The target is a JAB domain-containing protein from Mesorhizobium. Its binding site combines a largely hydrophobic stretch of strands with neighboring helix and loop residues, several of them charged.

Target sequence: MFPDVDVWLPDIVAQECAIEADNKFPLETGGTFMGWWSSLDTAMITAMIGPGPGALHERLRFQPDQQWQLEQIAAHYECSGRRETYLGDWHSHPGASSGALSWTDRGVLRRVITTPEARCALPLMMILWGSSGTWQLTAWRAQTVPRVMLWDKLHLDPVQIRAF

Starting design, a helical minibinder of 80 residues: MTLEEAKERFARNIREAKTAEDIDQAYDDFWQDFVQLLKDGKLNKKEAQEFFKLLRKLEKIFYENSGEEAKRLMLEAVGL

Predicted complex (target, then binder):
């Protein structure tokens, strides 16, 4: 049994994501979220980190400037007194009618879970979908669960976004 | 607990702080109070946004200052 997951999201952070998505529309863009888990089932998002200057933006694919993002994550971590950590990723689905995760999105989540340096066993993935003036967020938390005689299953918990 | 009680607790903890670790703990406790107030529905949207801005300001003060100057600026920011 998996508990309900709440994520507290400042409106100013959500607005930053929407502005970035508007600037790149109709191409995909994205970034990462910083913050912490205040309990097993509640997270506070404190900041977003954008795509970076070397990102690749395509109609159906987004590849962030990973080196730049890692540097920004480290800076946020230090500036916060080592309390803000990487929580997961977001990216836009311009023109989409839902926040469904693609196969590629699931692959990103699996790679985060299996990368010890990320220190993120329960990564968030937030999809900003729609278009200018109508952006909506759908969020998931991922984990792997063991299976008998098979590789671990990627399990997605739907996330309640608590805007403020 | 109320928003004002959380601010008063933070101010007291800062006044009594003797080390940077004490200041860091006071700040962590203040964040935890904020999250609990949100979860309990005790903050309207304007209050939540102002509290978040205050917490970010306190973080900058802590990062950019040390010792008694950090404490002075933090107490000034809270208004107590």
């Amino acid at each position: 049994m998996f508990p309900d997951v709440d994520v507290w999201l400042p409106d100013i952070v959500a607005q930053e994501c929407a502005i970035e998505a508007d600037n790149k529309f109709p191409l995909e863009t994205g970034g990462t979220f910083m913050g912490w888990w205040s309990s097993l089932d509640t997270a506070m998002i404190t900041a977003m980190i954008g795509p970076g200057p070397g990102a690749l933006h395509e109609r159906l694919r987004f590849q962030p400037d990973q080196q730049w993002q890692l540097e920004q994550i480290a800076a946020h971590y230090e500036c916060s007194g080592r309390r803000e950590t990487y929580l997961g990723d977001w990216h836009s689905h311009p023109g989409a009618s839902s926040g469904a995760l693609s196969w590629t999105d699931r692959g990103v989540l699996r790679r985060v879970i299996t990368t010890p340096e990320a220190r993120c066993a329960l990564p968030l993935m937030m999809i900003l979908w729609g278009s200018s003036g109508t952006w909506q967020l759908t969020a998931w938390r991922a984990q792997t669960v063991p299976r008998v005689m098979l590789w671990d299953k990627l399990h997605l918990d739907p996330v309640q976004i608590r805007a403020f | 607990m109320t928003l004002e009680e959380a601010k008063e607790r933070f101010a007291r903890n800062i006044r009594e702080a003797k080390t940077a670790e004490d200041i860091d703990q006071a700040y962590d406790d203040f964040w935890q109070d904020f999250v609990q107030l949100l979860k309990d529905g005790k903050l309207n949207k304007k209050e939540a946004q102002e509290f978040f801005k205050l917490l970010r300001k306190l973080e900058k003060i802590f990062y950019e200052n040390s010792g008694e100057e950090a404490k002075r600026l933090m107490l000034e920011a809270v208004g107590l």

On the target, the strands supply W8, P10, W36, M44, T46 and F164, a helix supplies D11, and a loop carries R83 and E84. All structures here are predictions, and every shift in binding is a computational model's assessment of them, not a measurement. Each candidate is compared with the reference, the best design so far, which is initially the starting design. Changes are always made in the binder.

## Candidate 1

Q: A48, in the binder's third helix, rests against target F164. What does A48V do?

A: Predicted affinity falls sharply, and the change is dropped. The complex cannot be modelled with confidence. Valine's branched side chain may be too bulky beside F164, and it suits a helix less well than alanine.

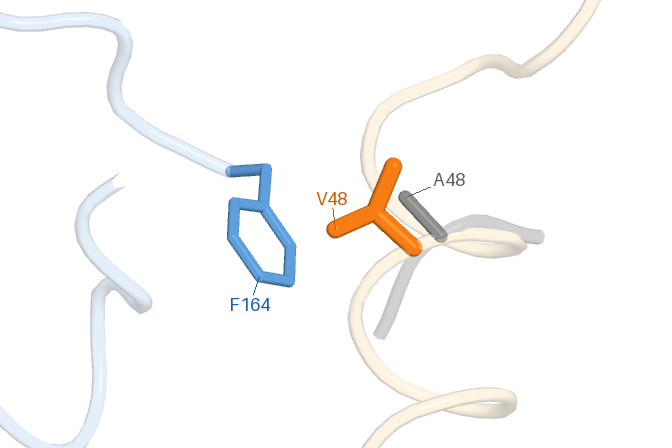
A48V overlaid on the reference pose near target F164, with the old side chain gray, the new one orange and the target blue. Throughout, dashed lines are the polar contacts of just the one model drawn; the discussion ignores those that don't recur across predictions.

## Candidate 2

Q: F62, also in helix 3, has no consistent contact with the target. How does F62E fare?

A: The modelled interaction gets weaker, so the reference stands. No reliable binding geometry emerges, leaving no contacts to explain the loss.

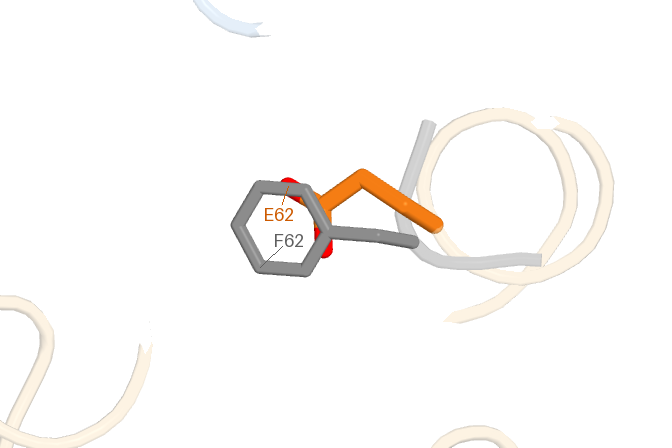
F62E overlaid on the reference pose, with no target residue near enough to draw.

## Candidate 3

Q: K45 in helix 3 forms a salt bridge with target D11 and leans on F164. What follows from K45H?

A: Predicted affinity falls, and lysine stays. Histidine touches both target residues and hydrogen-bonds to D11, but this mostly neutral side chain probably cannot replace the charge pairing.

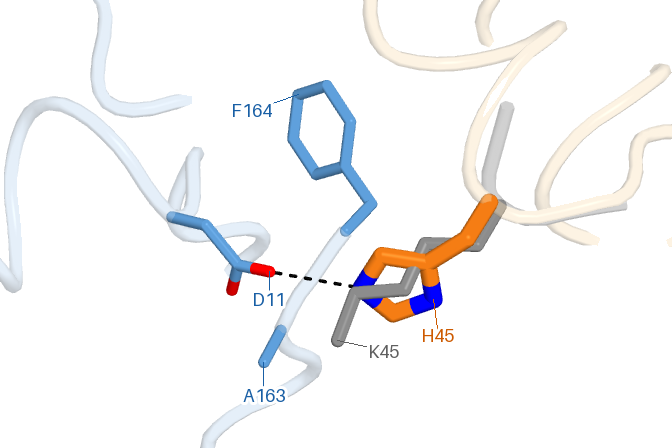
K45H with target D11, A163 and F164.

## Candidate 4

Q: F52 in helix 3 sits against target P10, T46 and F164. What happens with F52P?

A: The modelled interaction gets much weaker, and F52 is retained. The binder has no dependable placement. Proline likely distorts the helix while also removing a broad hydrophobic contact.

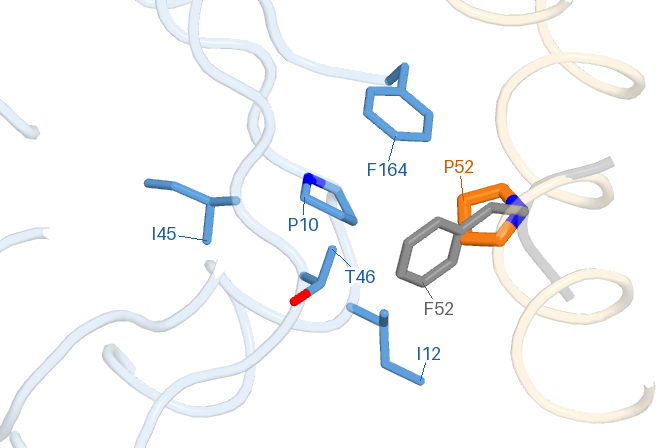
F52P overlaid on the reference pose, near target residues including P10, T46 and F164.

## Candidate 5

Q: A48Y replaces the binder's methyl group beside target F164 with an aromatic side chain. What is the effect?

A: There is a large fall in predicted affinity, so alanine remains. The binding arrangement is uncertain. Together with valine, tyrosine suggests that this position has room only for something small.

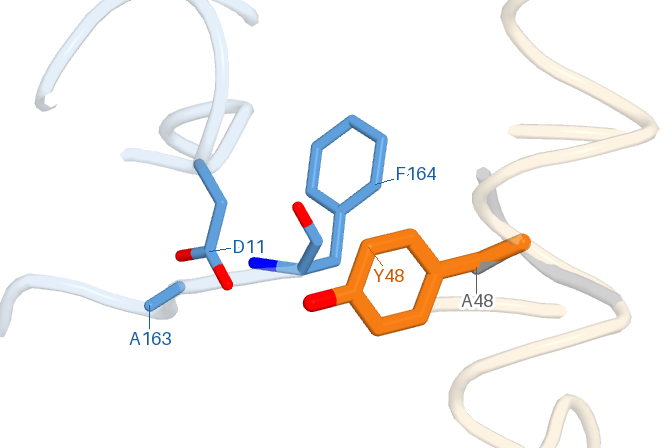
A48Y overlaid on the reference pose, with target D11, A163 and F164.

## Candidate 6

Q: D28 in helix 2 makes a salt bridge with target R83. How does D28S compare?

A: Predicted affinity rises, and D28S enters the reference. Serine hydrogen-bonds to R83, while binder K39 loses its contact with target W8. With binder D24 already pairing with R83, a small neutral partner may avoid crowding negative charges together.

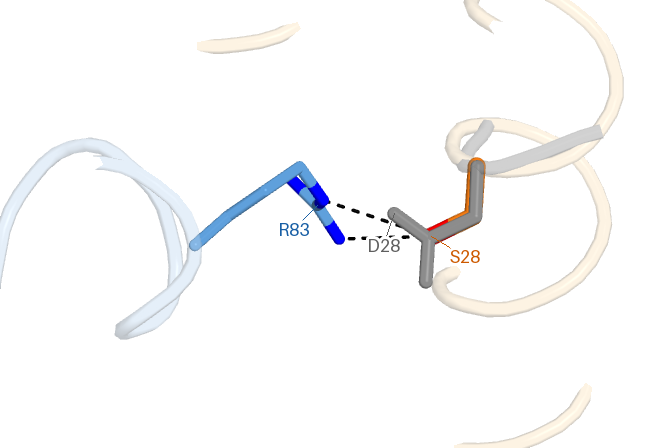
D28S beside target R83.

## Candidate 7

Q: Binder S28 hydrogen-bonds to target R83, and binder K45 engages D11 and F164. What does S28Q+K45T do?

A: The modelled interaction gets weaker, and neither change is kept. Q28 lies against R83 without the hydrogen bond, while T45 loses the salt bridge and only grazes F164. Either loss could be responsible.

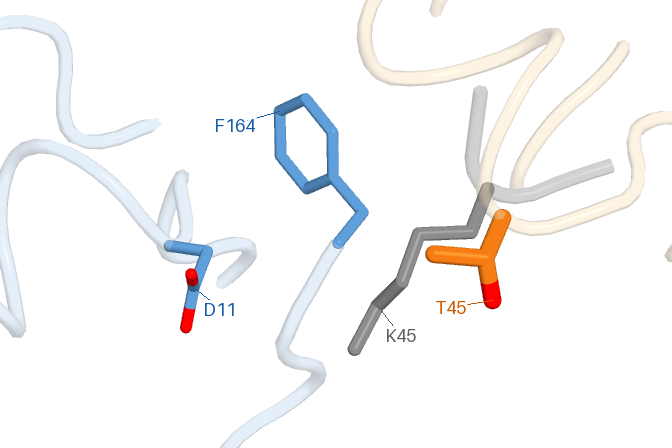
K45T with target D11 and F164.

## Candidate 8

Q: F52Y adds a hydroxyl to the binder ring that meets target P10, T46 and F164. What results?

A: Predicted affinity falls, leaving F52 in place. Tyrosine still contacts P10 and F164 and hydrogen-bonds to the backbone of T46. That bond may not repay the cost of fitting a polar group into hydrophobic surroundings.

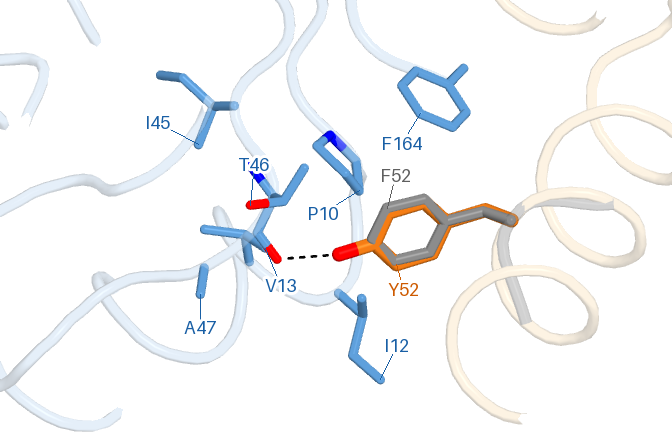
F52Y among target residues including P10, T46 and F164.

## Candidate 9

Q: Binder F62 still lacks a stable target contact. What does F62E do in the reference carrying S28?

A: This time the modelled interaction gets stronger, and F62E is carried forward. E62 forms a salt bridge with target R83. Only D28S separates this design from candidate 2, so removing one acid near R83 plausibly makes another acceptable.

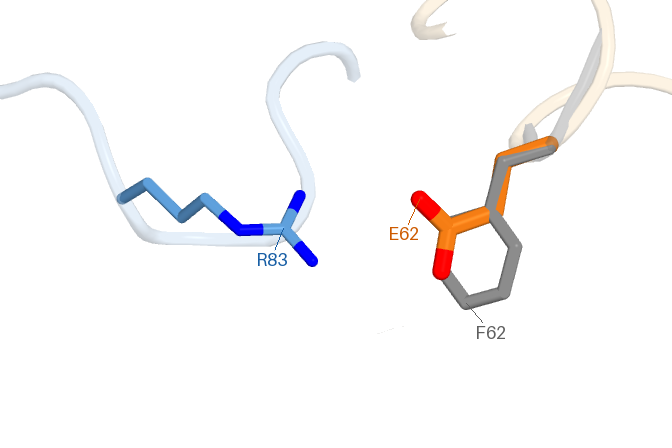
F62E beside target R83.

## Candidate 10

Q: F34 in helix 2 presses against target M44 and F164. How does F34Y fare?

A: Predicted affinity falls steeply, and the change is discarded. Tyrosine keeps both contacts, and binder Q49 gains a hydrogen bond to target D11, so the contacts do not explain the result. Burying the hydroxyl is one possible cost.

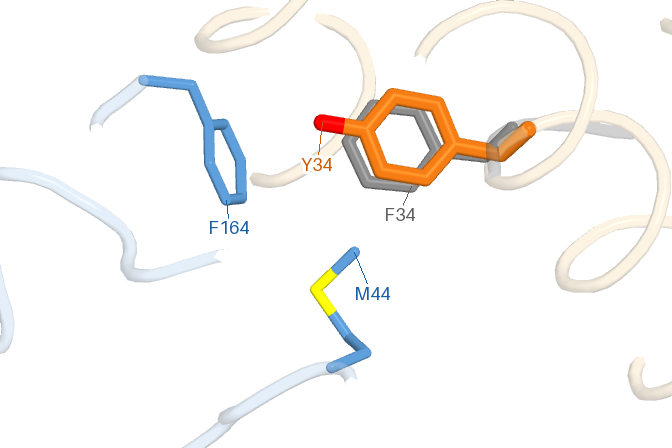
F34Y with target M44 and F164.

## Candidate 11

Q: What happens when F52Q puts an amide where the binder's ring touches target P10, T46 and F164?

A: A far weaker modelled interaction leaves the reference as it is. No trustworthy placement is found. Glutamine is comfortable in helices, which points to the loss of the hydrophobic ring as the problem.

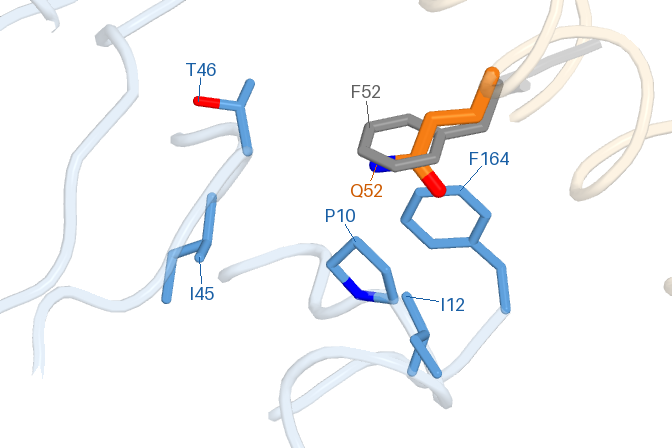
F52Q with target residues including P10, T46 and F164.

## Candidate 12

Q: D24 in helix 2 holds target R83 through a salt bridge and a backbone hydrogen bond, while R56 in helix 3 now just brushes target T46 and H76. What does D24E+R56K do?

A: Predicted affinity is essentially unchanged, and the pair is not adopted. E24 makes only marginal contact with R83, whereas K56 forms a salt bridge with target E84. A loss and a gain may cancel.

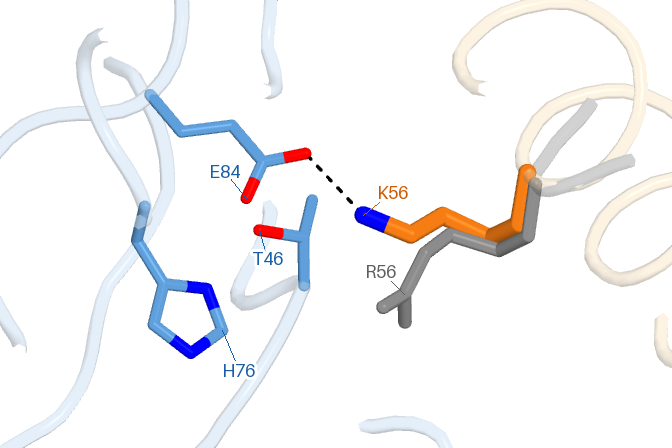
R56K with target T46, H76 and E84.

## Candidate 13

Q: L38 in helix 2 contacts target W8 and F164, and binder R56 skims T46 and H76. What follows from L38I+R56S?

A: The modelled interaction gets much weaker, so both changes are dropped. I38 keeps leucine's partners, and S56 has no lasting target contact. Isoleucine may fit less well, or serine may be too short to reach target E84; their effects cannot be separated.

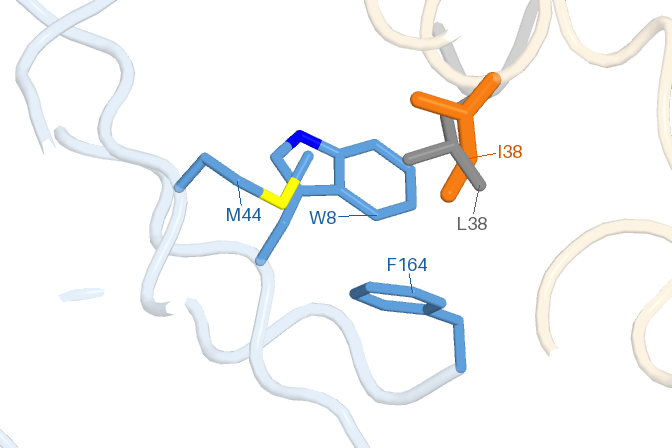
L38I with target W8, M44 and F164.

## Candidate 14

Q: Binder E62 pairs with the charge of target R83. How does E62I compare?

A: Predicted affinity holds about level, and E62 stays. Isoleucine makes no persistent target contact, and binder D24 loses its backbone hydrogen bond to R83. The salt bridge thus looks dispensable, and the gain in candidate 9 may owe something to removing phenylalanine.

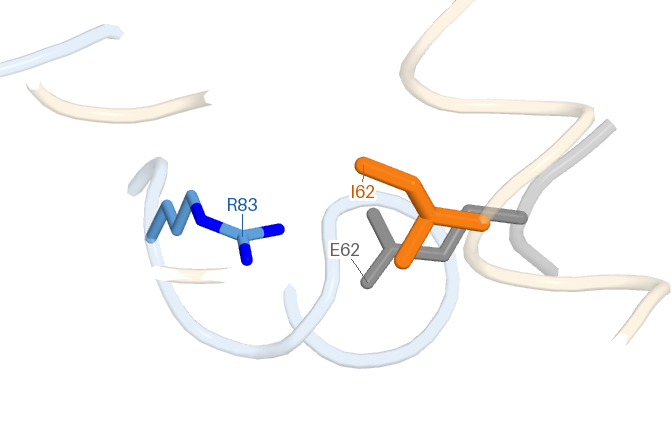
E62I with target R83.

## Candidate 15

Q: E59 in helix 3 touches target S80 and lies near the like charge of E84. What does E59Y do?

A: The modelled interaction gets weaker, and glutamate is retained. Tyrosine contacts target C79, S80, G81 and R83, hydrogen-bonding to the backbones of C79 and G81. Binder D24 loses its backbone bond to R83, but candidate 14 tolerates that, so the contacts offer no clear explanation.

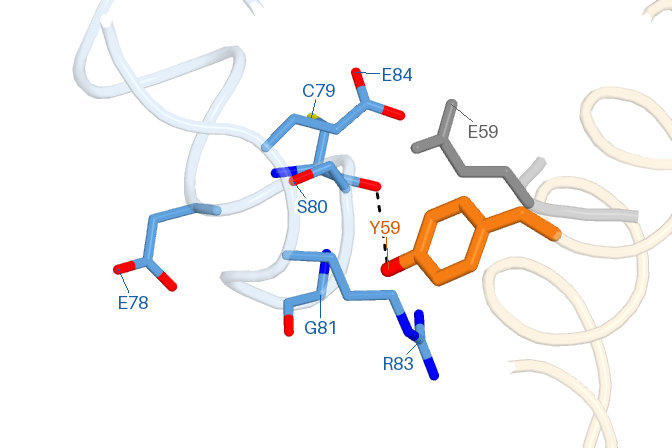
E59Y with target residues including C79, S80, G81 and R83.

## Candidate 16

Q: K39 in helix 2 currently rests on target T42. What is the effect of K39M?

A: Little happens to predicted affinity, and the reference keeps lysine. Methionine settles against target W8 instead, apparently exchanging one contact for another of similar worth.

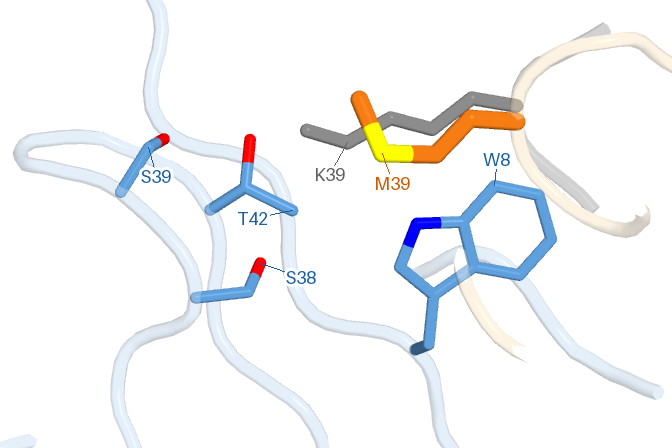
K39M with target W8, S38, S39 and T42.

## Candidate 17

Q: Y27 in helix 2 lies against target R83. How does Y27I fare?

A: The modelled interaction gets stronger, making this the new reference. Isoleucine also contacts R83, and binder E59 gains a salt bridge to that arginine. The smaller side chain may let R83 settle closer to E59.

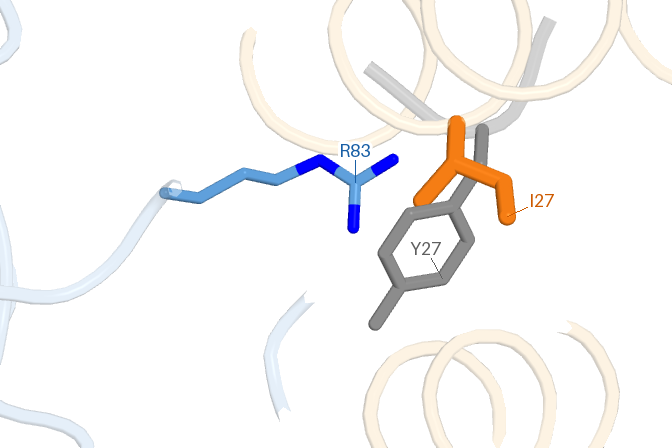
Y27I beside target R83.

## Candidate 18

Q: Binder D24 has a salt bridge and a backbone hydrogen bond to target R83, and binder R56 now pairs with target E84. What does D24S+R56K do?

A: Predicted affinity rises, and both changes are kept. S24 preserves the backbone bond and replaces the salt bridge with a hydrogen bond, while K56 maintains the bridge to E84. With binder E59 and E62 already beside R83, serine may ease charge crowding, though neither change is tested alone.

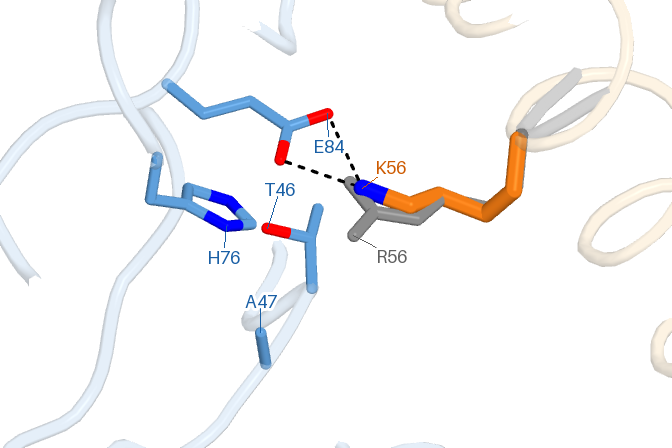
R56K with target T46, A47, H76 and E84.

## What the target wants

The best design overall is candidate 18, which carries D24S+Y27I+D28S+R56K+F62E. Its interface is confidently modelled, and its predicted affinity is far above that of the starting design.

Final sequence: MTLEEAKERFARNIREAKTAEDISQAISDFWQDFVQLLKDGKLNKKEAQEFFKLLKKLEKIEYENSGEEAKRLMLEAVGL

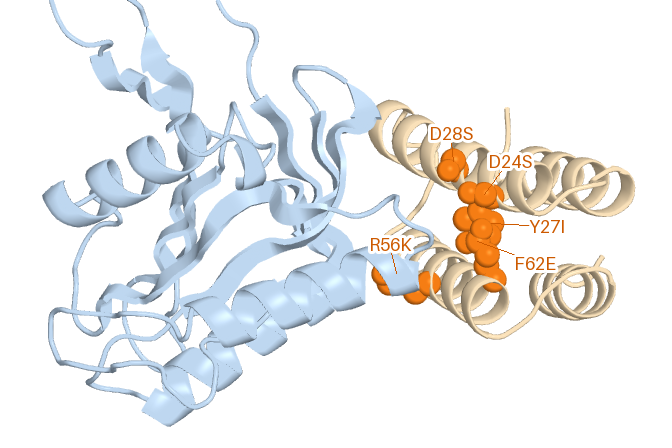
The final complex, with the target pale blue, the binder pale orange and side chains that differ from the start as orange spheres.

Around target F164, the predictions favor a close hydrophobic fit: phenylalanine at binder positions 34 and 52, and alanine at 48. Leucine is the safer choice at 38, although isoleucine is tried only in a pair. Binder W31 and V35 cover target W36 and M44, but neither is varied. For the target's acids, long positive side chains are favored, with lysine at 45 for D11 and lysine or arginine at 56 for E84.

Around target R83, the favored arrangement is small hydrogen-bonding serines at binder positions 24 and 28, isoleucine at 27, and glutamates at 59 and 62. Position 62 also tolerates isoleucine, just as 39, elsewhere in the interface, tolerates methionine.

The predictions argue against bulk at 48, hydroxyls on the rings at 34 and 52, proline or glutamine at 52, histidine at 45 and tyrosine at 59. They also suggest avoiding an excess of acids around R83, where the value of a charge appears to depend on its neighbors.